Student: The target is an acyltransferase from Actinomycetes: MRAWRWTVWAARYLRVRLTSPRVRIAWPVHLGRGVRLHARRGYGRLIIGPRVHIGDGTAIRAHEGTVRIGAGSVLAARVTLNAYLDIRVGVDCLIADECYLIDFDHRIGDLDRPIKDQGIIKSPIEIGDDCWLGTKAIVTRGVHIGRGAVVGAGAVVTRDVPERAIVGGVPARRIGHRAPEGGLNA

The starting minibinder is: MSEKEELKKNWKKPKKMLKKARKKHPKRYKGLEFPEGLSAEEEFEQLMKHLEKLHKEYDKGNISWDD

Predicted complex (target, then binder):
């Protein structure tokens, strides 16, 4: 039972370990079909804690700097982490399908040159422990999401989220707070 | 098929990947040996120990992965 399931996980895991020294991936880690883990040679690093689940089609791109995923966190299907500096996901997070996290913007302040030629500005993203990001949530450059926060589906988070706050919408705004009784799913 | 037979079958692909990697990078995998009679689980554990040592040496700058 358990032995045969881990051998399915082991093949994808070992492919990473044998080919990608800048991807440090602990064991056990479940890697879905079509998962793409990239840490650009000379520039990027990817660190994945134990008991992490990475769903089908999820892409983690450490172009520069470090992407770090804490132990026990779940990234569902088709999640994208797109990093030029730092994206940190804490322990025991739930990052639902099709979330997109990006820690950089193109510069736009030079009106005399095309945007594509002005370079980028980078600010780290930090997702605290025990966070839940709903399906298709977007987290933009420099956002810190406090421990235990909940981000509603489809939200675009452009500002920091306090601990245990519940936010939603575009741009995301606080719509509640987790409580021991009478919370969202208590 | 027994759980043991299914495990052995599923271990073939990872072993083939390792064989190719050892051929391409013989110095990297020098000293990785599988004593006769190991189960697939035991072989996996031996490989994991070796890879952890390699990762530590890479982090120290003592080996290159790009050679």
């Amino acid at each position: 039972m358990r032995a045969w399931r881990w051998t399915v996980w082991a093949a994808r895991y070992l492919r990473v370990r044998l080919t990608s020294p800048r991807v440090r991936i602990a064991w056990p880690v479940h890697l879905g079909r079509g998962v793409r883990l990239h840490a650009r040679r000379g520039y990027g690093r990817l660190i994945i804690g134990p008991r992490v689940h990475i769903g089908d089609g999820t892409a983690i791109r450490a172009h520069e700097g470090t992407v770090r995923i804490g132990a026990g966190s779940v990234l569902a299907a088709r999640v994208t982490l797109n990093a030029y500096l730092d994206i940190r996901v804490g322990v025991d997070c739930l990052i639902a399908d099709e979330c997109y996290l990006i820690d950089f913007d193109h510069r736009i302040g030079d009106l005399d040159r095309p945007i594509k030629d002005q370079g980028i500005i980078k600010s780290p993203i930090e997702i605290g422990d025990d966070c839940w990001l709903g399906t298709k949530a977007i987290v933009t450059r420099g956002v810190h999401i406090g421990r235990g926060a909940v981000v509603g589906a489809g939200a675009v988070v452009t500002r920091d989220v306090p601990e245990r706050a519940i936010v939603g919408g575009v741009p995301a705004r606080r719509i509640g707070h987790r409580a021991p009784e009478g919370g969202l799913n208590a | 098929m027994s759980e043991k037979e299914e495990l052995k079958k599923n271990w073939k692909k990872p072993k083939k990947m390792l064989k190719k990697a050892r051929k391409k990078h013989p110095k990297r995998y020098k000293g990785l040996e599988f004593p006769e009679g190991l189960s697939a689980e035991e072989e996996f554990e031996q490989l994991m120990k070796h890879l952890e040592k390699l990762h530590k040496e890479y982090d120290k700058g003592n080996i290159s992965w790009d050679d």

All structures and outcomes here are computed predictions, and none has been measured experimentally.

If His55Asn were the only difference from the starting binder, would binding remain the same?

Tutor: No, it is predicted to decrease. His55, in the binder's second helix, rests against target Arg24, and with asparagine the complex cannot be modelled reliably. The smaller amide may be a poor replacement for a ring lying against arginine. The starting design stays as the parent.

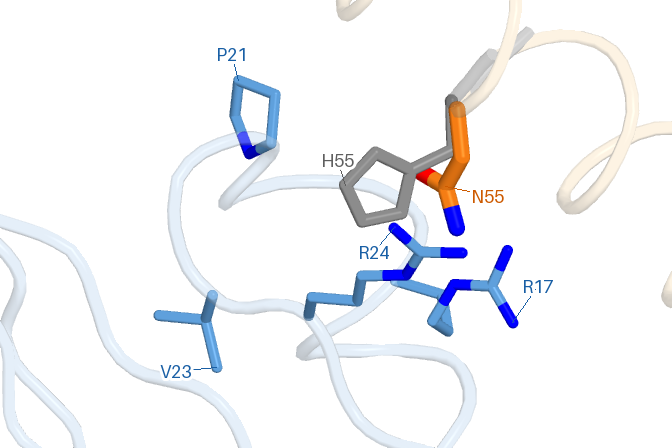
His55Asn is overlaid near target Arg17 and Arg24, with the old side chain gray, the new one orange and target residues blue. Here and below, any dashes link polar atoms that lie close in one sampled model; the text follows the consensus of the predictions, so the two can differ.

Student: Would you classify Trp65Phe as affinity-enhancing, affinity-reducing or neutral?

Tutor: Affinity-reducing, by prediction. Trp65, in the binder's tail, hydrogen-bonds to the backbone of target Leu18 and leans on target Pro21. The mutant's placement is uncertain, but phenylalanine is smaller and has no ring NH to donate, and either difference could matter.

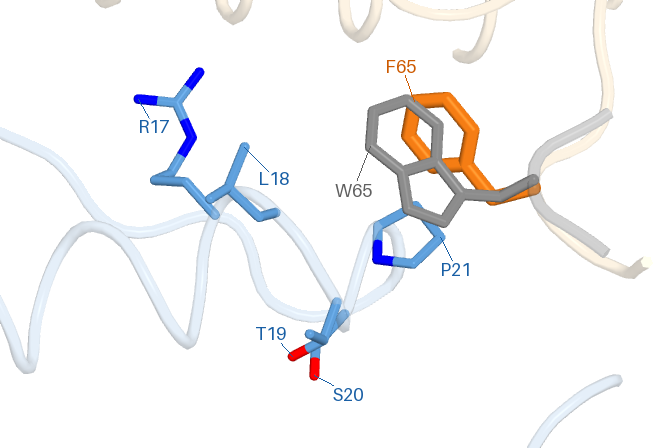
Trp65Phe is overlaid beside target Leu18 and Pro21.

Student: Is the Leu47Phe mutant likely to gain or lose affinity?

Tutor: It is expected to lose affinity. Leu47, in the binder's second helix, makes a hydrophobic contact with target Leu14. No dependable arrangement emerges for the mutant. Phenylalanine is also hydrophobic, so its bulk or flat shape is the likelier problem.

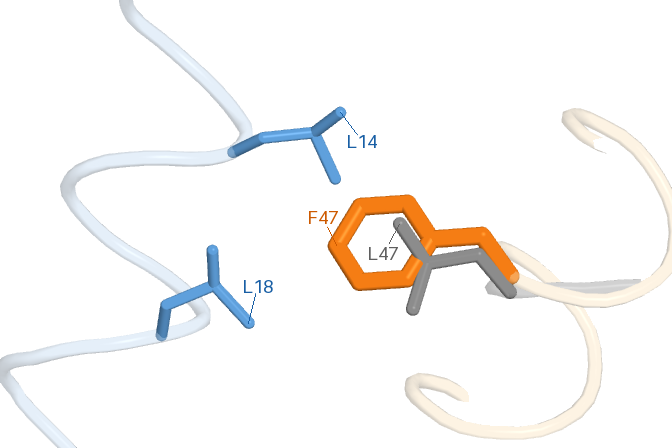
Leu47Phe is overlaid next to target Leu14 and Leu18.

Student: Does Phe44His impair binding?

Tutor: Yes, modelled binding is impaired. Phe44, in the binder's second helix, sits among target Trp6, Ala10, Leu14 and Trp27. Histidine's contacts cannot be assigned with confidence, but its smaller, more polar ring probably suits this greasy patch less well.

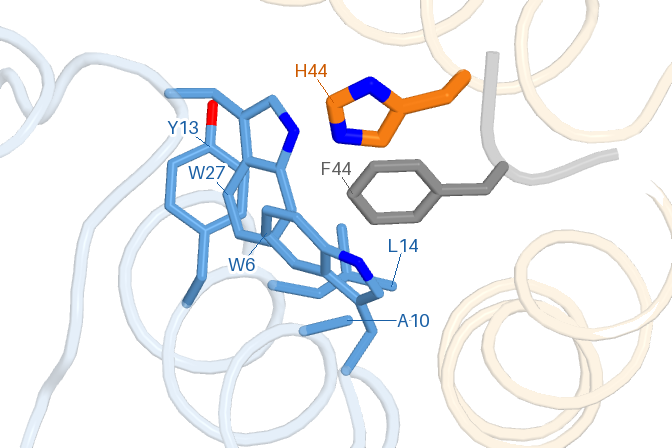
Phe44His is shown among target Trp6, Ala10, Leu14 and Trp27.

Student: With Pro14Gln as the only change, would binding stay the same?

Tutor: No, it is predicted to fall. Pro14, in the binder's first helix, lies against target Ala11 and Leu14, whereas the mutant has no clear docking position. A compact, nonpolar ring plausibly fits there better than a long, polar side chain.

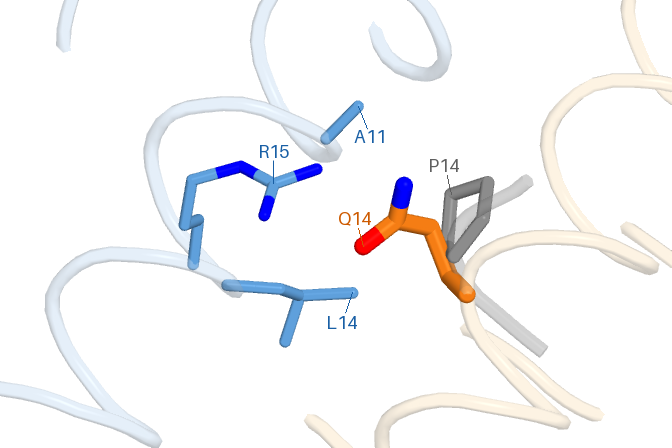
Pro14Gln is shown with target Ala11, Leu14 and Arg15.

Student: How would you classify Phe44Leu?

Tutor: As affinity-reducing in the predictions, with no trustworthy bound structure. Leucine keeps the position hydrophobic, so greasiness alone seems insufficient. The patch around target Trp6 and Trp27 may need the broad aromatic face of phenylalanine.

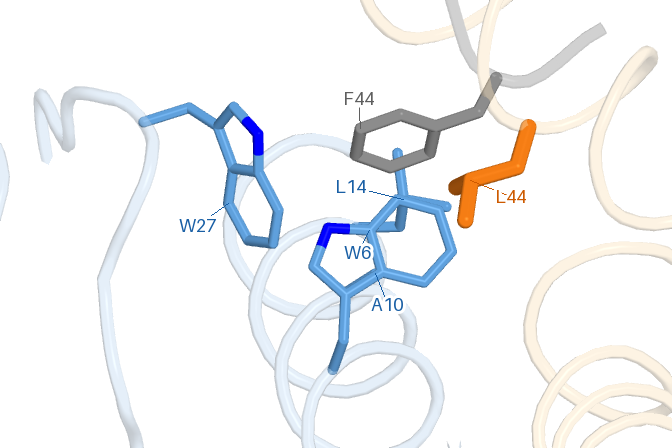
Phe44Leu is shown among target Trp6, Ala10, Leu14 and Trp27.

Student: Is Tyr58Ile likely to gain or lose affinity?

Tutor: It is predicted to gain affinity, and it becomes the parent. Tyr58, in the binder's second helix, lies against target Pro21 and Arg22, while isoleucine only grazes target Arg24. Elsewhere, binder Leu18 and Ala21 now meet the target's Leu18, and binder Arg28 reaches target Pro21. Binder Trp65 gives up its hydrogen bond and its contact with that proline, and binder Asp66 loses its salt bridge to target Arg41. Since isoleucine touches so little, the benefit may come from letting the binder settle differently.

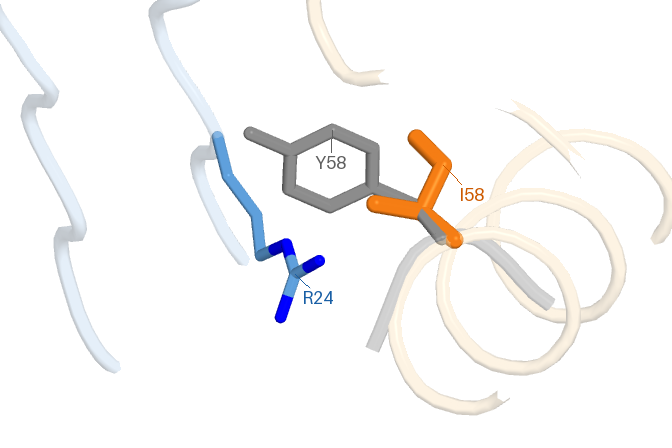
Tyr58Ile is shown in superposition near target Arg24.

Student: Does Asp59Tyr impair binding of this new parent?

Tutor: Yes, predicted binding is severely impaired. Asp59, in the binder's second helix, forms a salt bridge with target Arg24, and the mutant cannot be placed reliably. Tyrosine removes the negative charge and adds bulk, both of which could be costly.

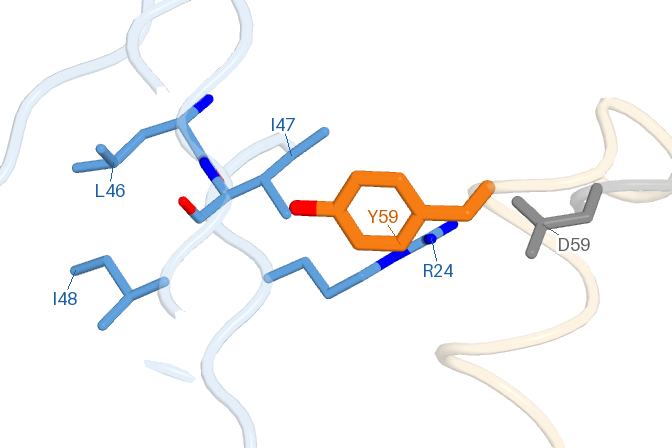
Asp59Tyr is overlaid near target Arg24 and Ile47.

Student: If Tyr29Lys were the only difference from the parent, would binding hold?

Tutor: No, it is expected to drop sharply. Tyr29, in the loop between the binder's helices, contacts target Leu18. The mutant's geometry is unresolved, but lysine would trade an aromatic surface for a positive charge near target Arg17, probably a poor exchange.

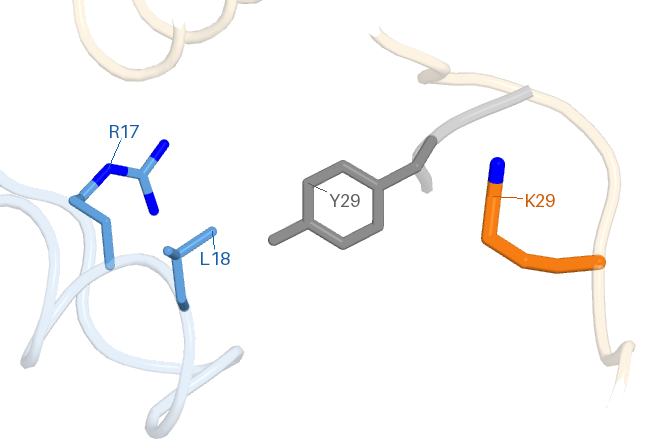
Tyr29Lys is overlaid beside target Arg17 and Leu18.

Student: Is Asn10Phe enhancing, reducing or neutral?

Tutor: Strongly affinity-reducing, as modelled. Asn10, in the binder's first helix, hydrogen-bonds to target Thr7, and no convincing complex appears with phenylalanine. The ring cannot make that bond and may be too large for the space.

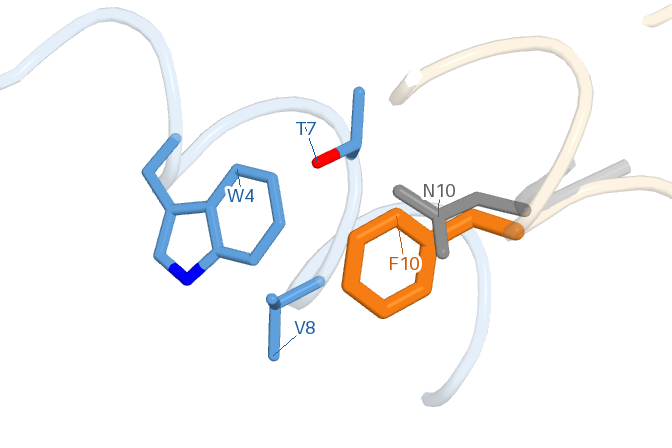
Asn10Phe is shown with target Trp4, Thr7 and Val8.

Student: Would Arg28Asn be likely to gain or lose affinity?

Tutor: The prediction is a loss. Arg28, in the binder's connecting loop, rests on target Pro21, though close to the like charge of target Arg17. Asparagine would remove that repulsion, yet the mutant finds no well-defined position. Perhaps it is too short to reach the proline.

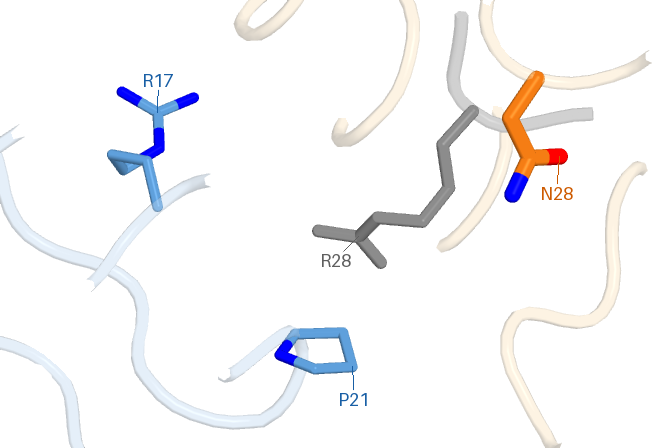
Arg28Asn is shown with target Arg17 and Pro21.

Student: Does Glu6Phe impair binding?

Tutor: Yes, computed binding weakens. Glu6, in the binder's first helix, only brushes target Trp4, and there is no reliable picture of phenylalanine pairing with that ring. So slight a contact does not explain the loss.

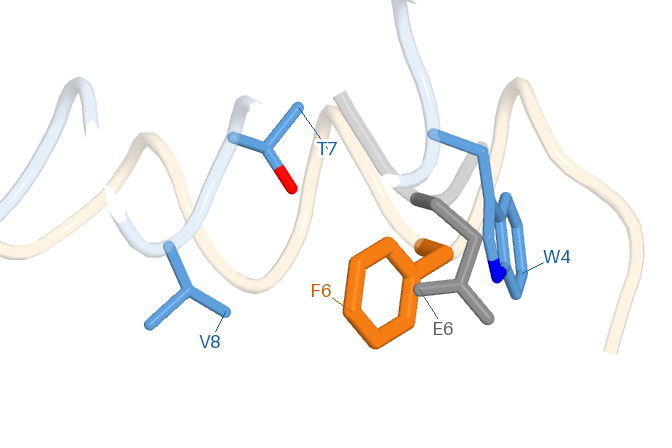
Glu6Phe is shown near target Trp4, Thr7 and Val8.

Student: Would binding remain the same with Trp65Phe, now that the parent carries Ile58?

Tutor: No, it is again predicted to decrease. In this parent, binder Trp65 lies against target Arg22, Arg24, Arg45 and Ile47. The mutant's contacts are uncertain, but a loss in both settings suggests that tryptophan's larger ring is useful, here perhaps as a surface for the arginines.

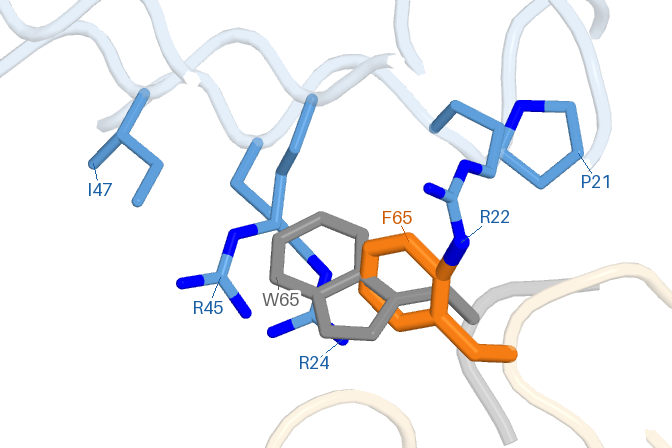
Trp65Phe is shown among target Arg22, Arg24, Arg45 and Ile47.

Student: Which class does Phe44Glu fall into?

Tutor: Affinity-reducing, by a large predicted margin. In the parent, binder Phe44 touches target Trp6, Ala10, Tyr13, Leu14 and Trp27. Glutamate yields no credible bound arrangement, probably because burying a charge among these largely nonpolar residues is expensive.

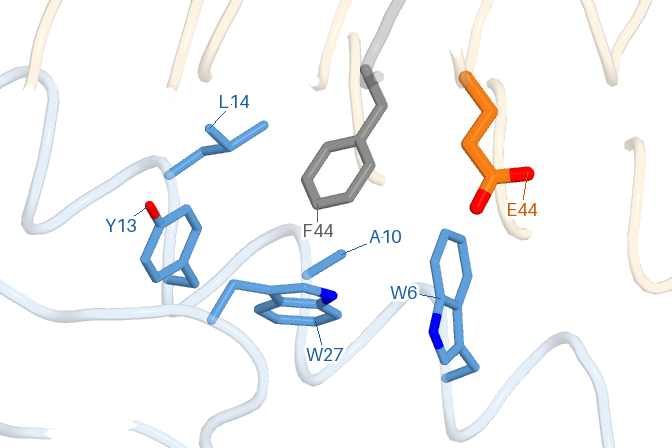
Phe44Glu is overlaid among target Trp6, Tyr13, Leu14 and Trp27.

Student: Is His55Asp likely to gain or lose affinity?

Tutor: A large gain is predicted, and this mutant becomes the parent. Binder His55 touches target Arg17 and Arg24 and hydrogen-bonds to the former. Aspartate forms salt bridges with both, plus a backbone hydrogen bond with Arg24. Binder Arg28 also gains a hydrogen bond to the backbone of target Pro21, while binder Leu7 loses touch with target Thr7. Similarly sized but neutral asparagine fared worse than histidine, albeit in an earlier parent, which points to charge as the reason.

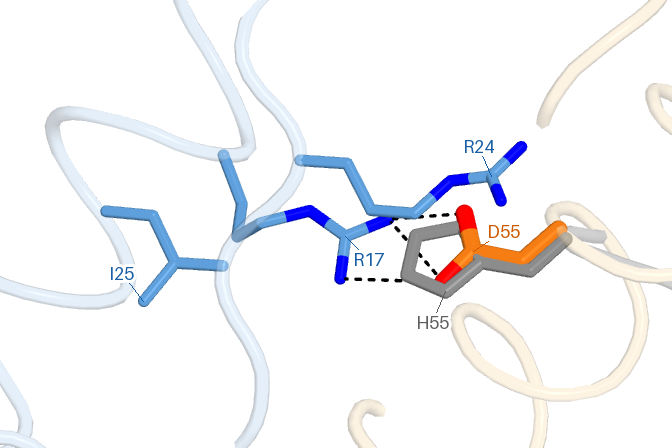
His55Asp is shown with target Arg17, Arg24 and Ile25.

Student: Does Leu7Phe impair binding?

Tutor: No, it improves predicted binding and is carried forward. Leu7, in the binder's first helix, makes only glancing contact with target Trp4, whereas phenylalanine lies against both Trp4 and Trp6. Binder Asn10 and Pro14 also come to meet target Trp6. The aromatic ring seems to draw this helix into a closer fit with the tryptophans.

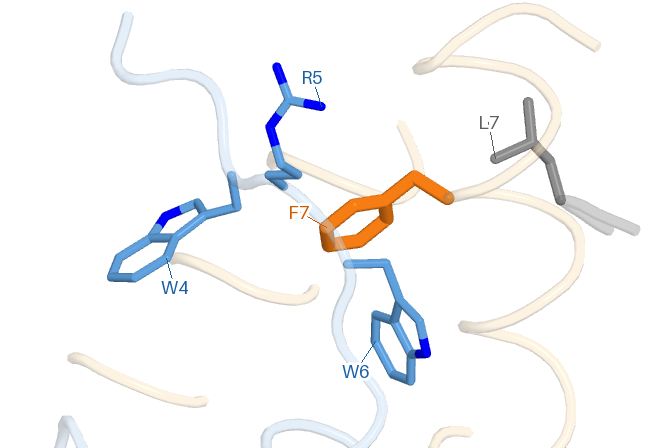
Leu7Phe is shown in superposition beside target Trp4, Arg5 and Trp6.

Student: If Leu51Phe were the only difference from that parent, would binding remain the same?

Tutor: No, it is expected to decrease. Leu51, in the binder's second helix, touches target Arg17, and phenylalanine adds target Leu18. Binder Phe7 gains target Thr7, and binder Phe44 gains target Ala10. However, binder Phe7, Asn10 and Pro14 all lose target Trp6, and binder Lys13 approaches the like charge of target Arg15. Those costs appear to outweigh the added contacts.

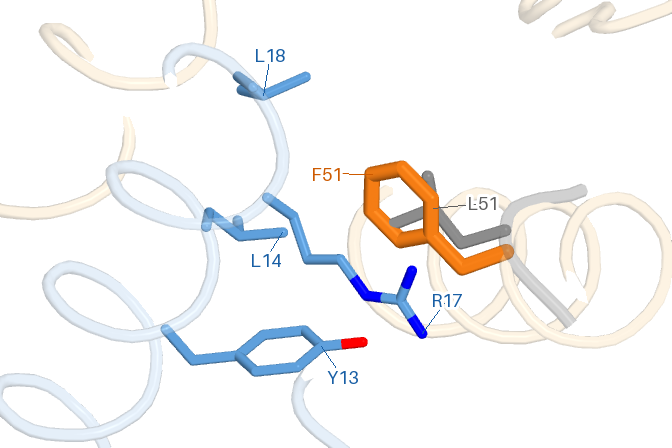
Leu51Phe is shown with target Tyr13, Leu14, Arg17 and Leu18.

Student: Would you call Glu42Leu enhancing, reducing or neutral?

Tutor: Affinity-reducing, according to the prediction. Glu42, in the binder's second helix, touches target Met1, while leucine finds no lasting partner and the binder shifts. Binder Glu6 meets target Trp4, and target Thr7 gains a contact with binder Phe7 and a hydrogen bond with binder Asn10. Meanwhile, binder Asn10 and Pro14 leave target Trp6, and binder Phe44 leaves target Trp4. A poorer fit around the tryptophans may be responsible.

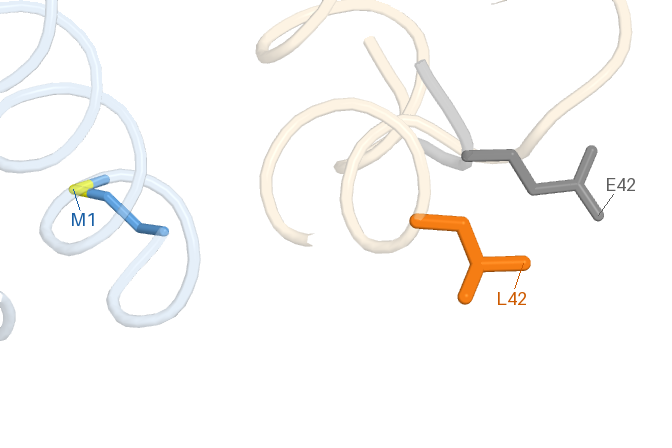
Glu42Leu is shown near target Met1.

Student: Which design ranks best overall?

Tutor: The one combining Tyr58Ile, His55Asp and Leu7Phe, which is predicted to bind far better than the start and has a confidently modelled interface. Its sequence is: MSEKEEFKKNWKKPKKMLKKARKKHPKRYKGLEFPEGLSAEEEFEQLMKHLEKLDKEIDKGNISWDD

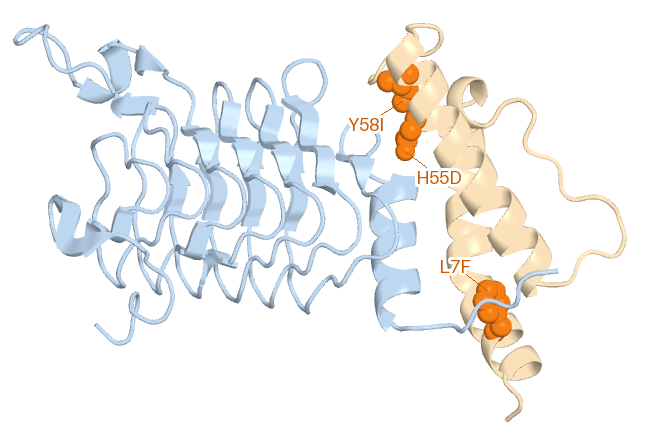
The whole final complex is shown with the target pale blue, the binder pale orange and the side chains that differ from the start as orange spheres.

Student: What does this target want from a binder?

Tutor: The predictions favor negative charge facing the target's arginines. Binder Asp55 pairs with target Arg17 and Arg24, and binder Asp59 also pairs with Arg24. Nearby, they favor a broad tryptophan at binder position 65 and isoleucine over tyrosine at 58, although that isoleucine makes little contact itself.

Around target Trp4, Trp6 and Leu14, they favor nonpolar rings, with phenylalanine at binder positions 7 and 44 and compact proline at 14. In the binder's loop, Tyr29 covers target Leu18, and the long Arg28 reaches target Pro21.

They disfavor polar or smaller replacements for binder Phe44, lysine in place of Tyr29, and giving up the acid at 59 for tyrosine or at 42 for leucine. Nor is aromatic bulk a general remedy: phenylalanine ranks below the binder's Glu6, Asn10, Leu47 and Leu51. A larger side chain seems to help only where it adds contact without unsettling the rest of the interface.